The target is a cupin type-2 domain-containing protein from Flavihumibacter.

Target sequence: MLHLNDIPAKEFLPGLFGKMLHGESSTLGVWEIRKGAVIPEHSHVNEQITYITEGELQMTIGGKTTVFGPGNVQVIPPNVPHSGLALTDCRVIDSWTPVREAYR

Starting nanobody and first reference, numbered sequentially along the chain: QVQLVETGGGLVQAGGSLRLSCAASGNIFNIVYSGWFRQAPGKQRELVAAIIGGERAEYADSVKGRFTISRDNTKGSVYLQMNSLKPEDTAVYYCAAVQSGEDGGFSGYWGRGTQVTVSS

Predicted starting complex, target first:
């Protein structure tokens, strides 16, 4: 059993601090995102499930822009372009399947 | 590795202008985000302006209409033109860049910062 406090955070992008836990088949990412941080448009082969636990995160997914608040969940299919803009400080949980090798 | 160096900071009167420059060197392939952040004493670092994908600019509400971000894609240099400066703009200004990999992962880089002081 691991506690999040025992996982070192890394600043993956300006204002985007993440903790990664890699299983055999999937990765869980726990993000703290500063207000104003931008997640540039990107895509990857991994299916992503995004869960916003705090704050307001504007996401563009496949060209459609929506503001996600606490409790909102979204599946981002493989290879679908997506981007984000934190309108407030945010806490976000992402999962990726298969394992997100880029963040190992 | 990418290295970022800011220049152009200094002391300026309220209402004045400054132009900040950020020079990038090293392995500068696939820079997909370039931005300016600032941090005033006792405050958290905040976004000022960013260019996303080399084309789209975003601005903090507090600087819209006064600041302009631009990028020389040939040199990888990023500029911040700051007009109508206010004492509230006083801060250390940091250049930031994000490099993408082929797998959609990101690496972020920061400069050491340049001081901007706006006197009333």
């Amino acid at each position: 059993m691991l506690h999040l406090n025992d996982i070192p955070a890394k600043e993956f992008l300006p204002g985007l601090f993440g903790k990664m836990l890699h299983g055999e088949s999937s990765t869980l990412g726990v993000w703290e995102i500063r207000k104003g941080a931008v997640i540039p448009e990107h895509s990857h082969v991994n299916e992503q499930i995004t869960y916003i636990t705090e704050g307001e995160l504007q996401m563009t997914i496949g060209g459609k822009t929506t503001v996600f608040g606490p409790g909102n969940v979204q599946v981002i299919p493989p290879n679908v372009p997506h981007s984000g803009l934190a309108l407030t400080d945010c806490r976000v949980i992402d999962s990726w399947t298969p394992v997100r090798e880029a963040y190992r | 590795q990418v290295q970022l160096v800011e220049t152009g900071g200094g002391l300026v009167q309220a209402g004045g202008s400054l132009r900040l420059s950020c020079a990038a060197s090293g392995n500068i392939f696939n820079i997909v985000y370039s931005g300016w952040f600032r941090q005033a004493p006792g405050k958290q670092r905040e976004l000022v302006a960013a260019i996303i994908g080399g084309e789209r600019a975003e601005y903090a509400d507090s600087v819209k209409g006064r600041f302009t971000i631009s990028r020389d894609n040939t040199k990888g240099s990023v500029y911040l033109q700051m007009n109508s400066l206010k004492p509230e703009d006083t801060a250390v200004y940091y250049c930031a860049a994000v490099q993408s990999g082929e797998d959609g992962g990101f690496s972020g880089y920061w400069g050491r910062g340049t001081q901007v002081t706006v006197s009333s």

Every structure and binding outcome here is computed rather than measured.

In the binder's CDR3, G104 hydrogen-bonds through its backbone to target R100. Does G104→Q damage the interface? Yes, binding is predicted to suffer. The variant has no reliable placement on the target, perhaps because the loop needs glycine's flexibility here.

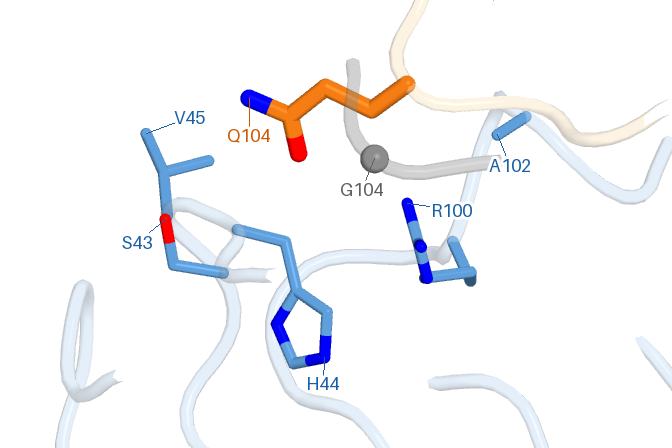
G104→Q overlaid on the reference pose near target S43, H44, V45, R100 and A102, with the old side chain gray, the new one orange and the target blue. Here and below, any dashes link polar atoms that lie close in one sampled model; only those that persist from model to model count as bonds in the text.

Binder Y33, in CDR1, rests against target P14 and V38. How does Y33→N affect binding strength? Predicted strength decreases. No dependable complex emerges, and small, polar asparagine is probably a poor cover for these nonpolar residues.

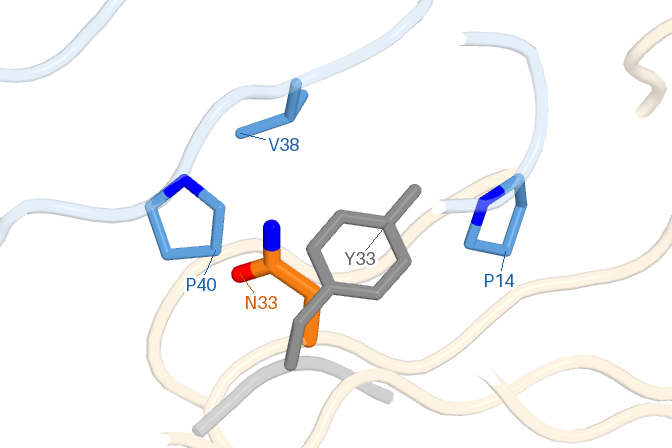
Y33→N beside target P14, V38 and P40.

Binder I52, in CDR2, touches target V38. Does I52→V help, hurt or make no difference? It is predicted to be neutral, so the reference stays. Valine still reaches V38, suggesting that isoleucine's extra carbon is dispensable.

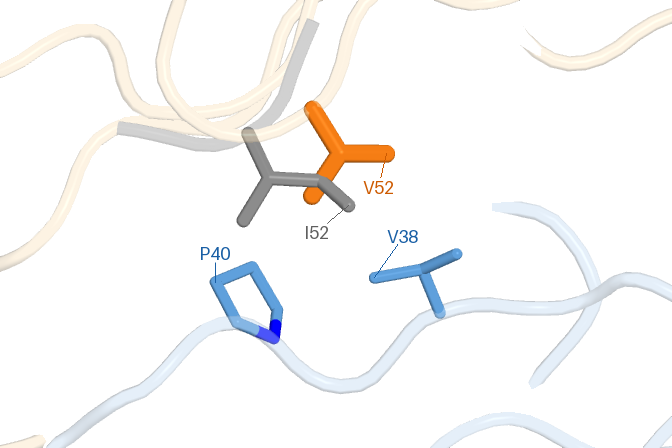
I52→V beside target V38 and P40.

Would Y33→I, replacing the ring that lies on target P14 and V38, harm the interface? Yes, modelled binding suffers. The binder's placement becomes uncertain. Nonpolar character alone seems insufficient, and tyrosine's shape or hydroxyl may matter.

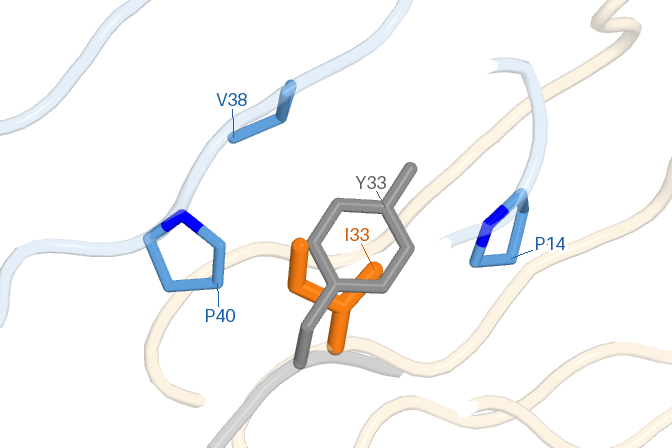
Y33→I with target P14, V38 and P40.

Binder Y33 meets target P14 and V38, and binder A96 also meets P14. The backbone of binder D103 bonds to target R100, while binder F106 lies against target L13, P40 and H42. What is the impact of Y33→F + A96→S + D103→S + F106→N? Predicted binding strength falls sharply, and no convincing pose remains. Losing the F106 ring is a plausible cause, though this variant cannot separate the mutations.

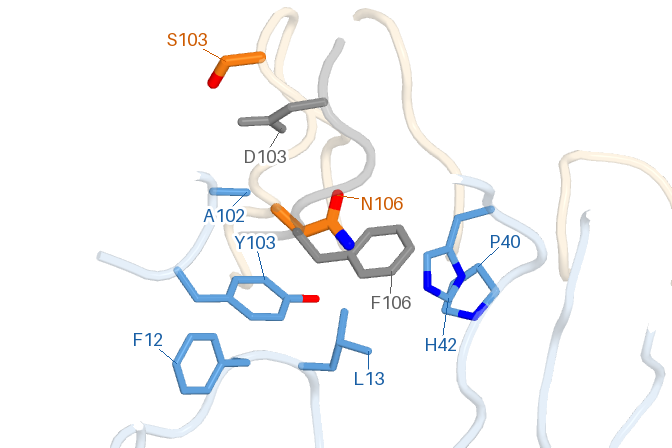
F106→N and D103→S overlaid on the reference pose, with target F12, L13, P40, H42, A102 and Y103.

Binder A57, in CDR2, has no consistent contact with the target. How would you rate A57→L? It helps in the prediction, and the variant becomes the reference. Leucine makes no lasting contact either, and binder Y33 loses its contact with target V38, so the contacts do not explain the gain.

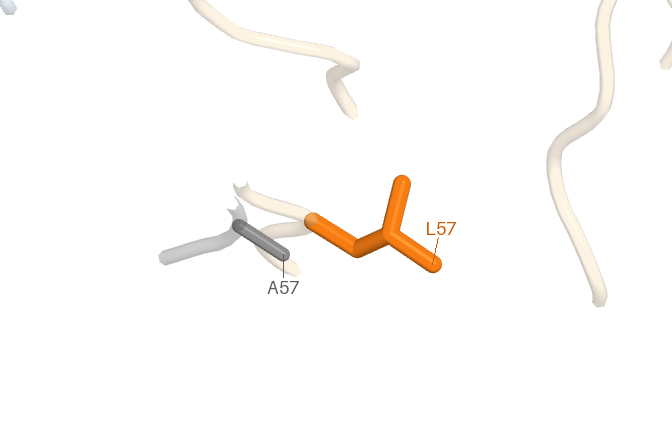
A57→L, with no target residue near enough to draw.

Binder G108, in CDR3, shares a backbone-to-backbone hydrogen bond with target F12. Does G108→L damage the interface? No, predicted binding benefits greatly, and the mutation joins the reference. Leucine lies along target E11, F12, L13 and P14, probably burying a largely nonpolar surface that glycine leaves uncovered.

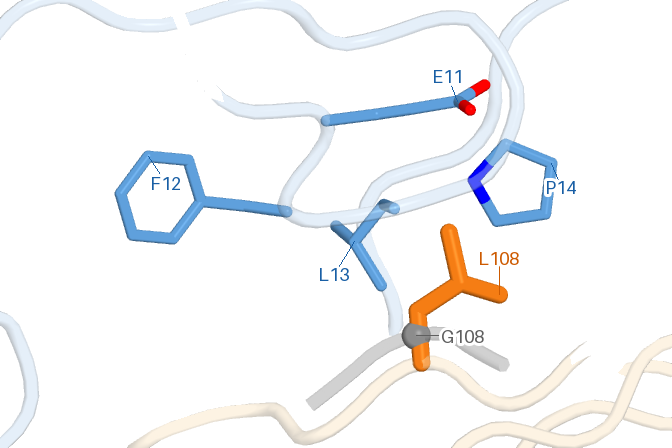
G108→L alongside target E11, F12, L13 and P14.

With that leucine against target E11 through P14, what does L108→F do to binding strength? Computed strength drops steeply, so leucine stays. Phenylalanine keeps target E11, L13 and P14 but misses F12. Binder D103 also loses target A102, and binder W110 loses target P14. The ring may be too bulky to fit without disturbing its neighbours.

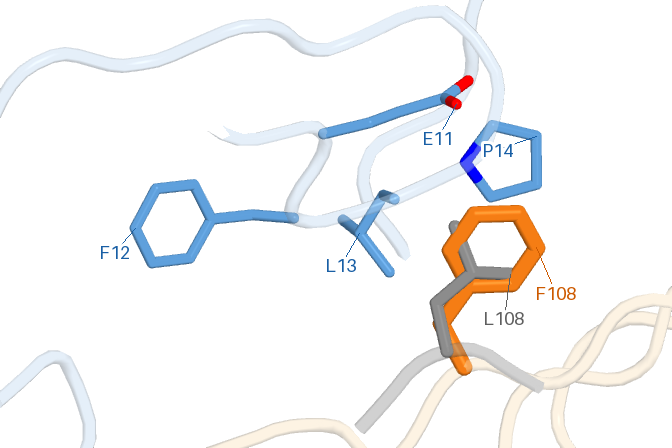
L108→F alongside target E11, F12, L13 and P14.

Is I52→M, at the binder's contact with target V38, helpful, harmful or neutral? It is predicted to hurt. Methionine still touches V38, so the contacts offer no explanation, though a longer, more flexible chain may cost more to hold in place.

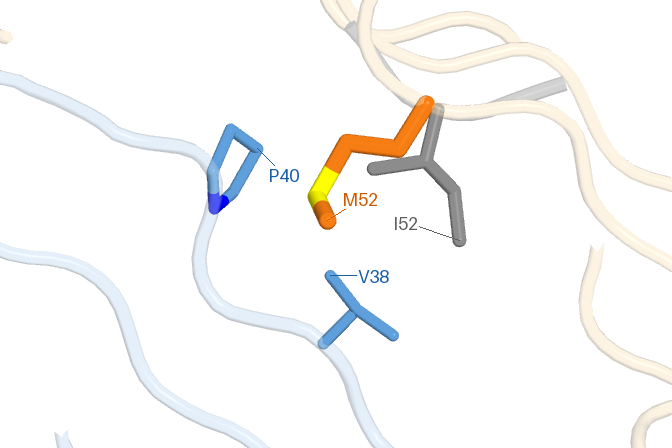
I52→M near target V38 and P40.

Binder D103 engages target R100 and A102, and binder G105 grazes those two and target Y103. Binder F106 covers target L13, P40 and H42, and binder L108 spans target E11 through P14. Does D103→K + G105→P + F106→G + L108→A weaken the interface? Yes, binding is expected to suffer.

The binder shifts. Its K103 only skims target H42, S43, H44 and R100, its G106 just brushes target L13, its A108 retains only target L13 and P14, and its G104 loses the bond to R100. Binder P105 now meets target L13, H42 and Y103, while binder Y33, R56 and V98 gain target V38, L85 and P40, respectively. These gains may not repay the loss of two large nonpolar side chains, but no single mutation can be blamed.

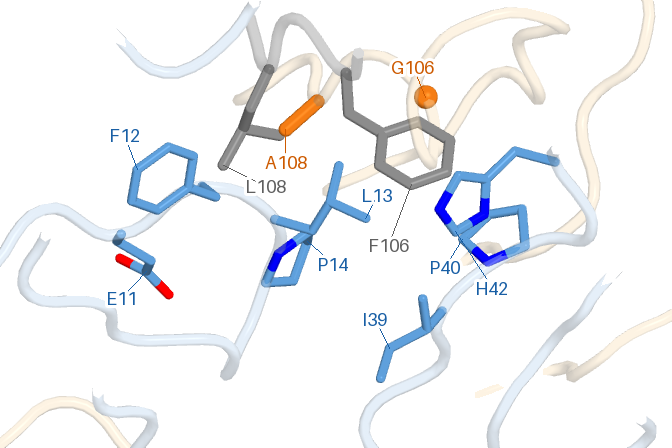
L108→A and F106→G with target E11, F12, L13, P14, I39, P40 and H42.

Binder R56, in CDR2, only grazes target L85. How does R56→K change binding strength? Predicted strength is essentially unaffected, and the reference keeps arginine. Lysine finds no stable partner, suggesting that the marginal contact contributes little.

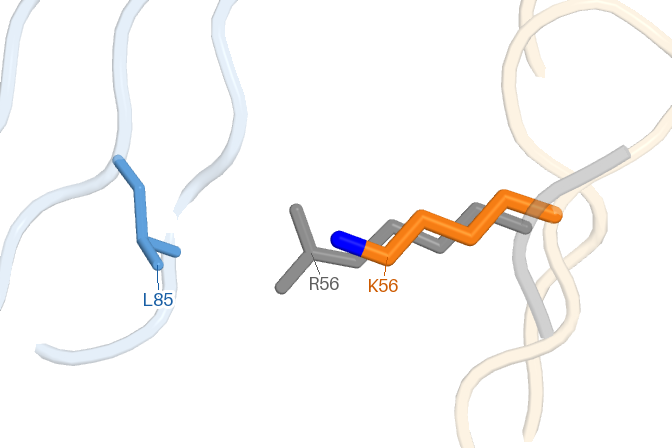
R56→K near target L85.

Binder Y33 touches target P14, binder V98 touches target L13, binder G104 bonds to target R100, and binder A96 now lacks a steady contact. Does Y33→G + A96→R + V98→F + G104→V help, hurt or neither? It hurts badly in the prediction, leaving no trustworthy pose. Removing a ring while crowding CDR3 with larger residues could spoil the fit in several ways.

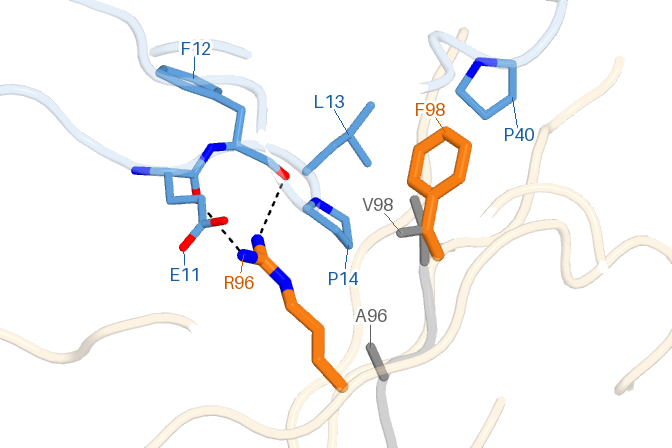
V98→F and A96→R with target E11, F12, L13, P14 and P40.

In CDR3, V98 rests on target L13, the D103 and G104 backbones bond to target R100, D103 also touches target A102, and F106 covers target L13, P40 and H42. Would V98→M + D103→Y + G104→S + F106→L damage the interface? Yes, predicted binding suffers severely. The complex cannot be modelled with confidence, possibly because loop shape and packing change together.

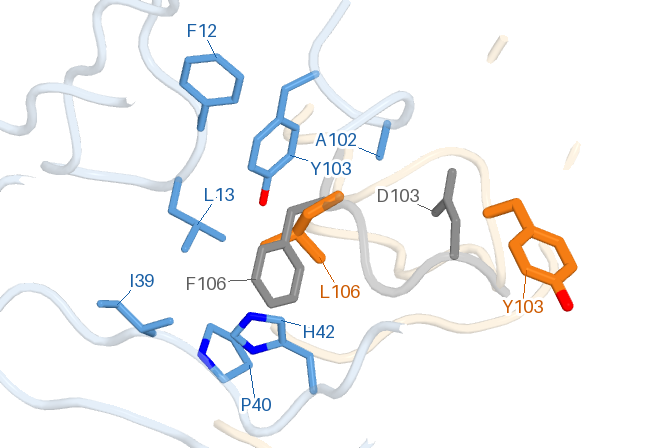
F106→L and D103→Y overlaid on the reference pose, with target F12, L13, I39, P40, H42, A102 and Y103.

Binder I52 still touches target V38. What is the effect of I52→V now that the reference carries L57 and L108? Computed binding strength is again about the same, and the reference stands. Valine preserves the V38 contact, apparently well enough.

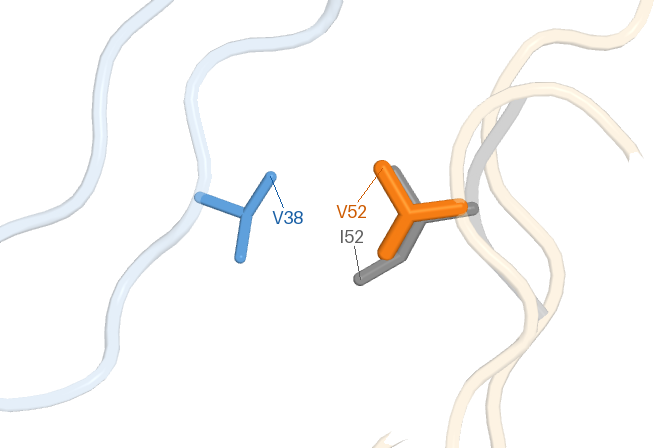
I52→V next to target V38.

In CDR2, I52 contacts target V38, while E55 and E58 have no regular partners. Binder G105 lightly brushes target R100, A102 and Y103. How would you rate I52→N + E55→D + E58→L + G105→D? It is predicted to help, and all four mutations enter the reference.

Binder N52 keeps target V38, binder L58 reaches target L85, binder D105 settles against target A102, and binder D55 stays unengaged. Binder Y33 and L47 regain target V38 and G36, respectively, while binder D103 and L108 lose target A102 and F12. The new leucine pairing may contribute, but the credit belongs to the set.

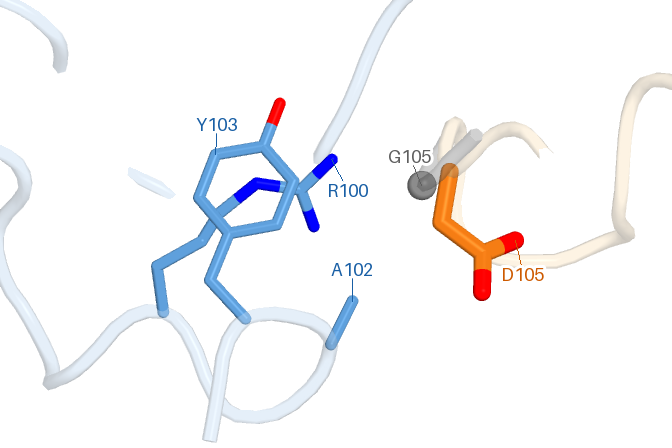
G105→D near target R100, A102 and Y103.

Binder V32, in CDR1, touches target P40, and binder L58 touches target L85. Binder F106 covers target L13, P40 and H42, and binder L108 covers target E11, L13 and P14. Does V32→E + L58→Y + F106→L + L108→I harm the interface? Yes, modelled binding suffers heavily, with no clear docking arrangement. A charge beside P40 or the reshaping of the other nonpolar contacts could be responsible.

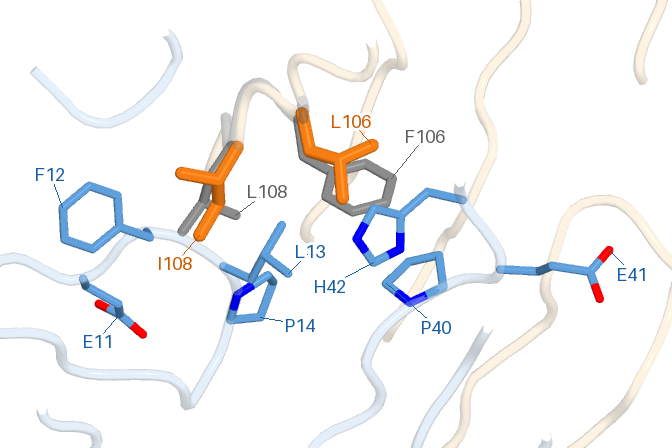
L108→I and F106→L with target E11, F12, L13, P14, P40, E41 and H42.

Binder D103 hydrogen-bonds through its backbone to target R100. What does D103→S alone do to binding strength? Predicted strength barely changes, and the reference keeps aspartate. Serine makes the same bond, which probably explains the tolerance, and a backbone hydrogen bond appears between binder R45 and target R34.

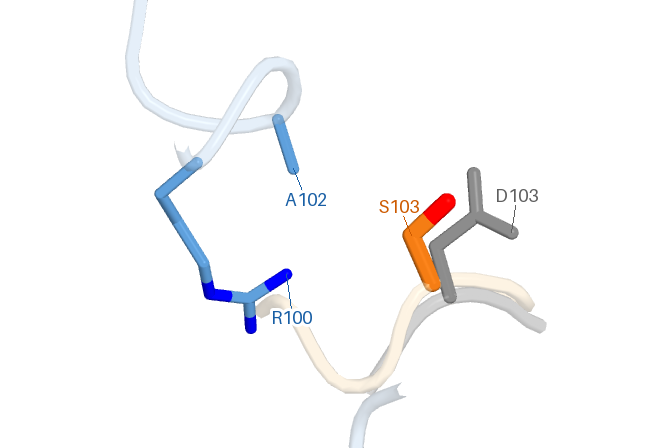
D103→S near target R100 and A102.

The best design overall carries I52→N + E55→D + A57→L + E58→L + G105→D + G108→L. It is predicted to bind far better than the starting nanobody, with a confidently modelled interface.

Final sequence: QVQLVETGGGLVQAGGSLRLSCAASGNIFNIVYSGWFRQAPGKQRELVAAINGGDRLLYADSVKGRFTISRDNTKGSVYLQMNSLKPEDTAVYYCAAVQSGEDGDFSLYWGRGTQVTVSS

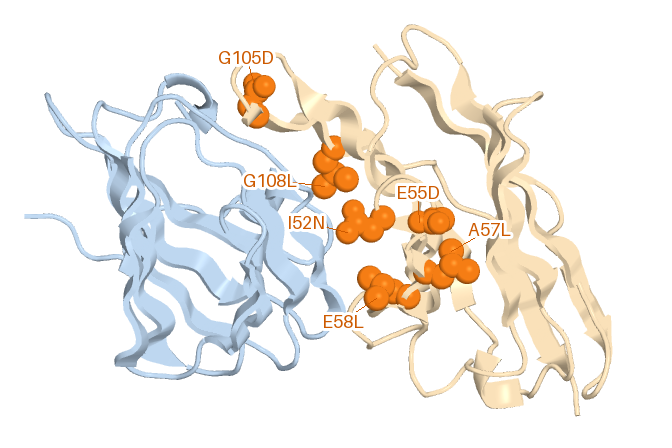
The whole final complex, with the target pale blue, the binder pale orange and side chains that differ from the start as orange spheres.

The predictions favor a binder that covers target L13, P14, V38 and P40 with well-fitted, largely nonpolar side chains. The clearest preferences are leucine at binder position 108 and tyrosine at 33. Binder V32, F37, V98, F106 and W110 complete that surface, though none is tested alone. Framework Q44 and D61 add a hydrogen bond to target R34 and a salt bridge to target K35.

Target R100 is held by the binder's backbone, with glycine favored at 104 and either aspartate or serine accepted at 103. In CDR2, leucine is favored at 57 for unclear reasons, and 52 accepts isoleucine or valine. Binder N52, D55, L58 and D105 are supported only as a group.

The predictions argue against phenylalanine at binder position 108, methionine at 52, glutamine at 104, and asparagine or isoleucine at 33. They also disfavor replacing several central contacts at once, including every tested combination that removes F106.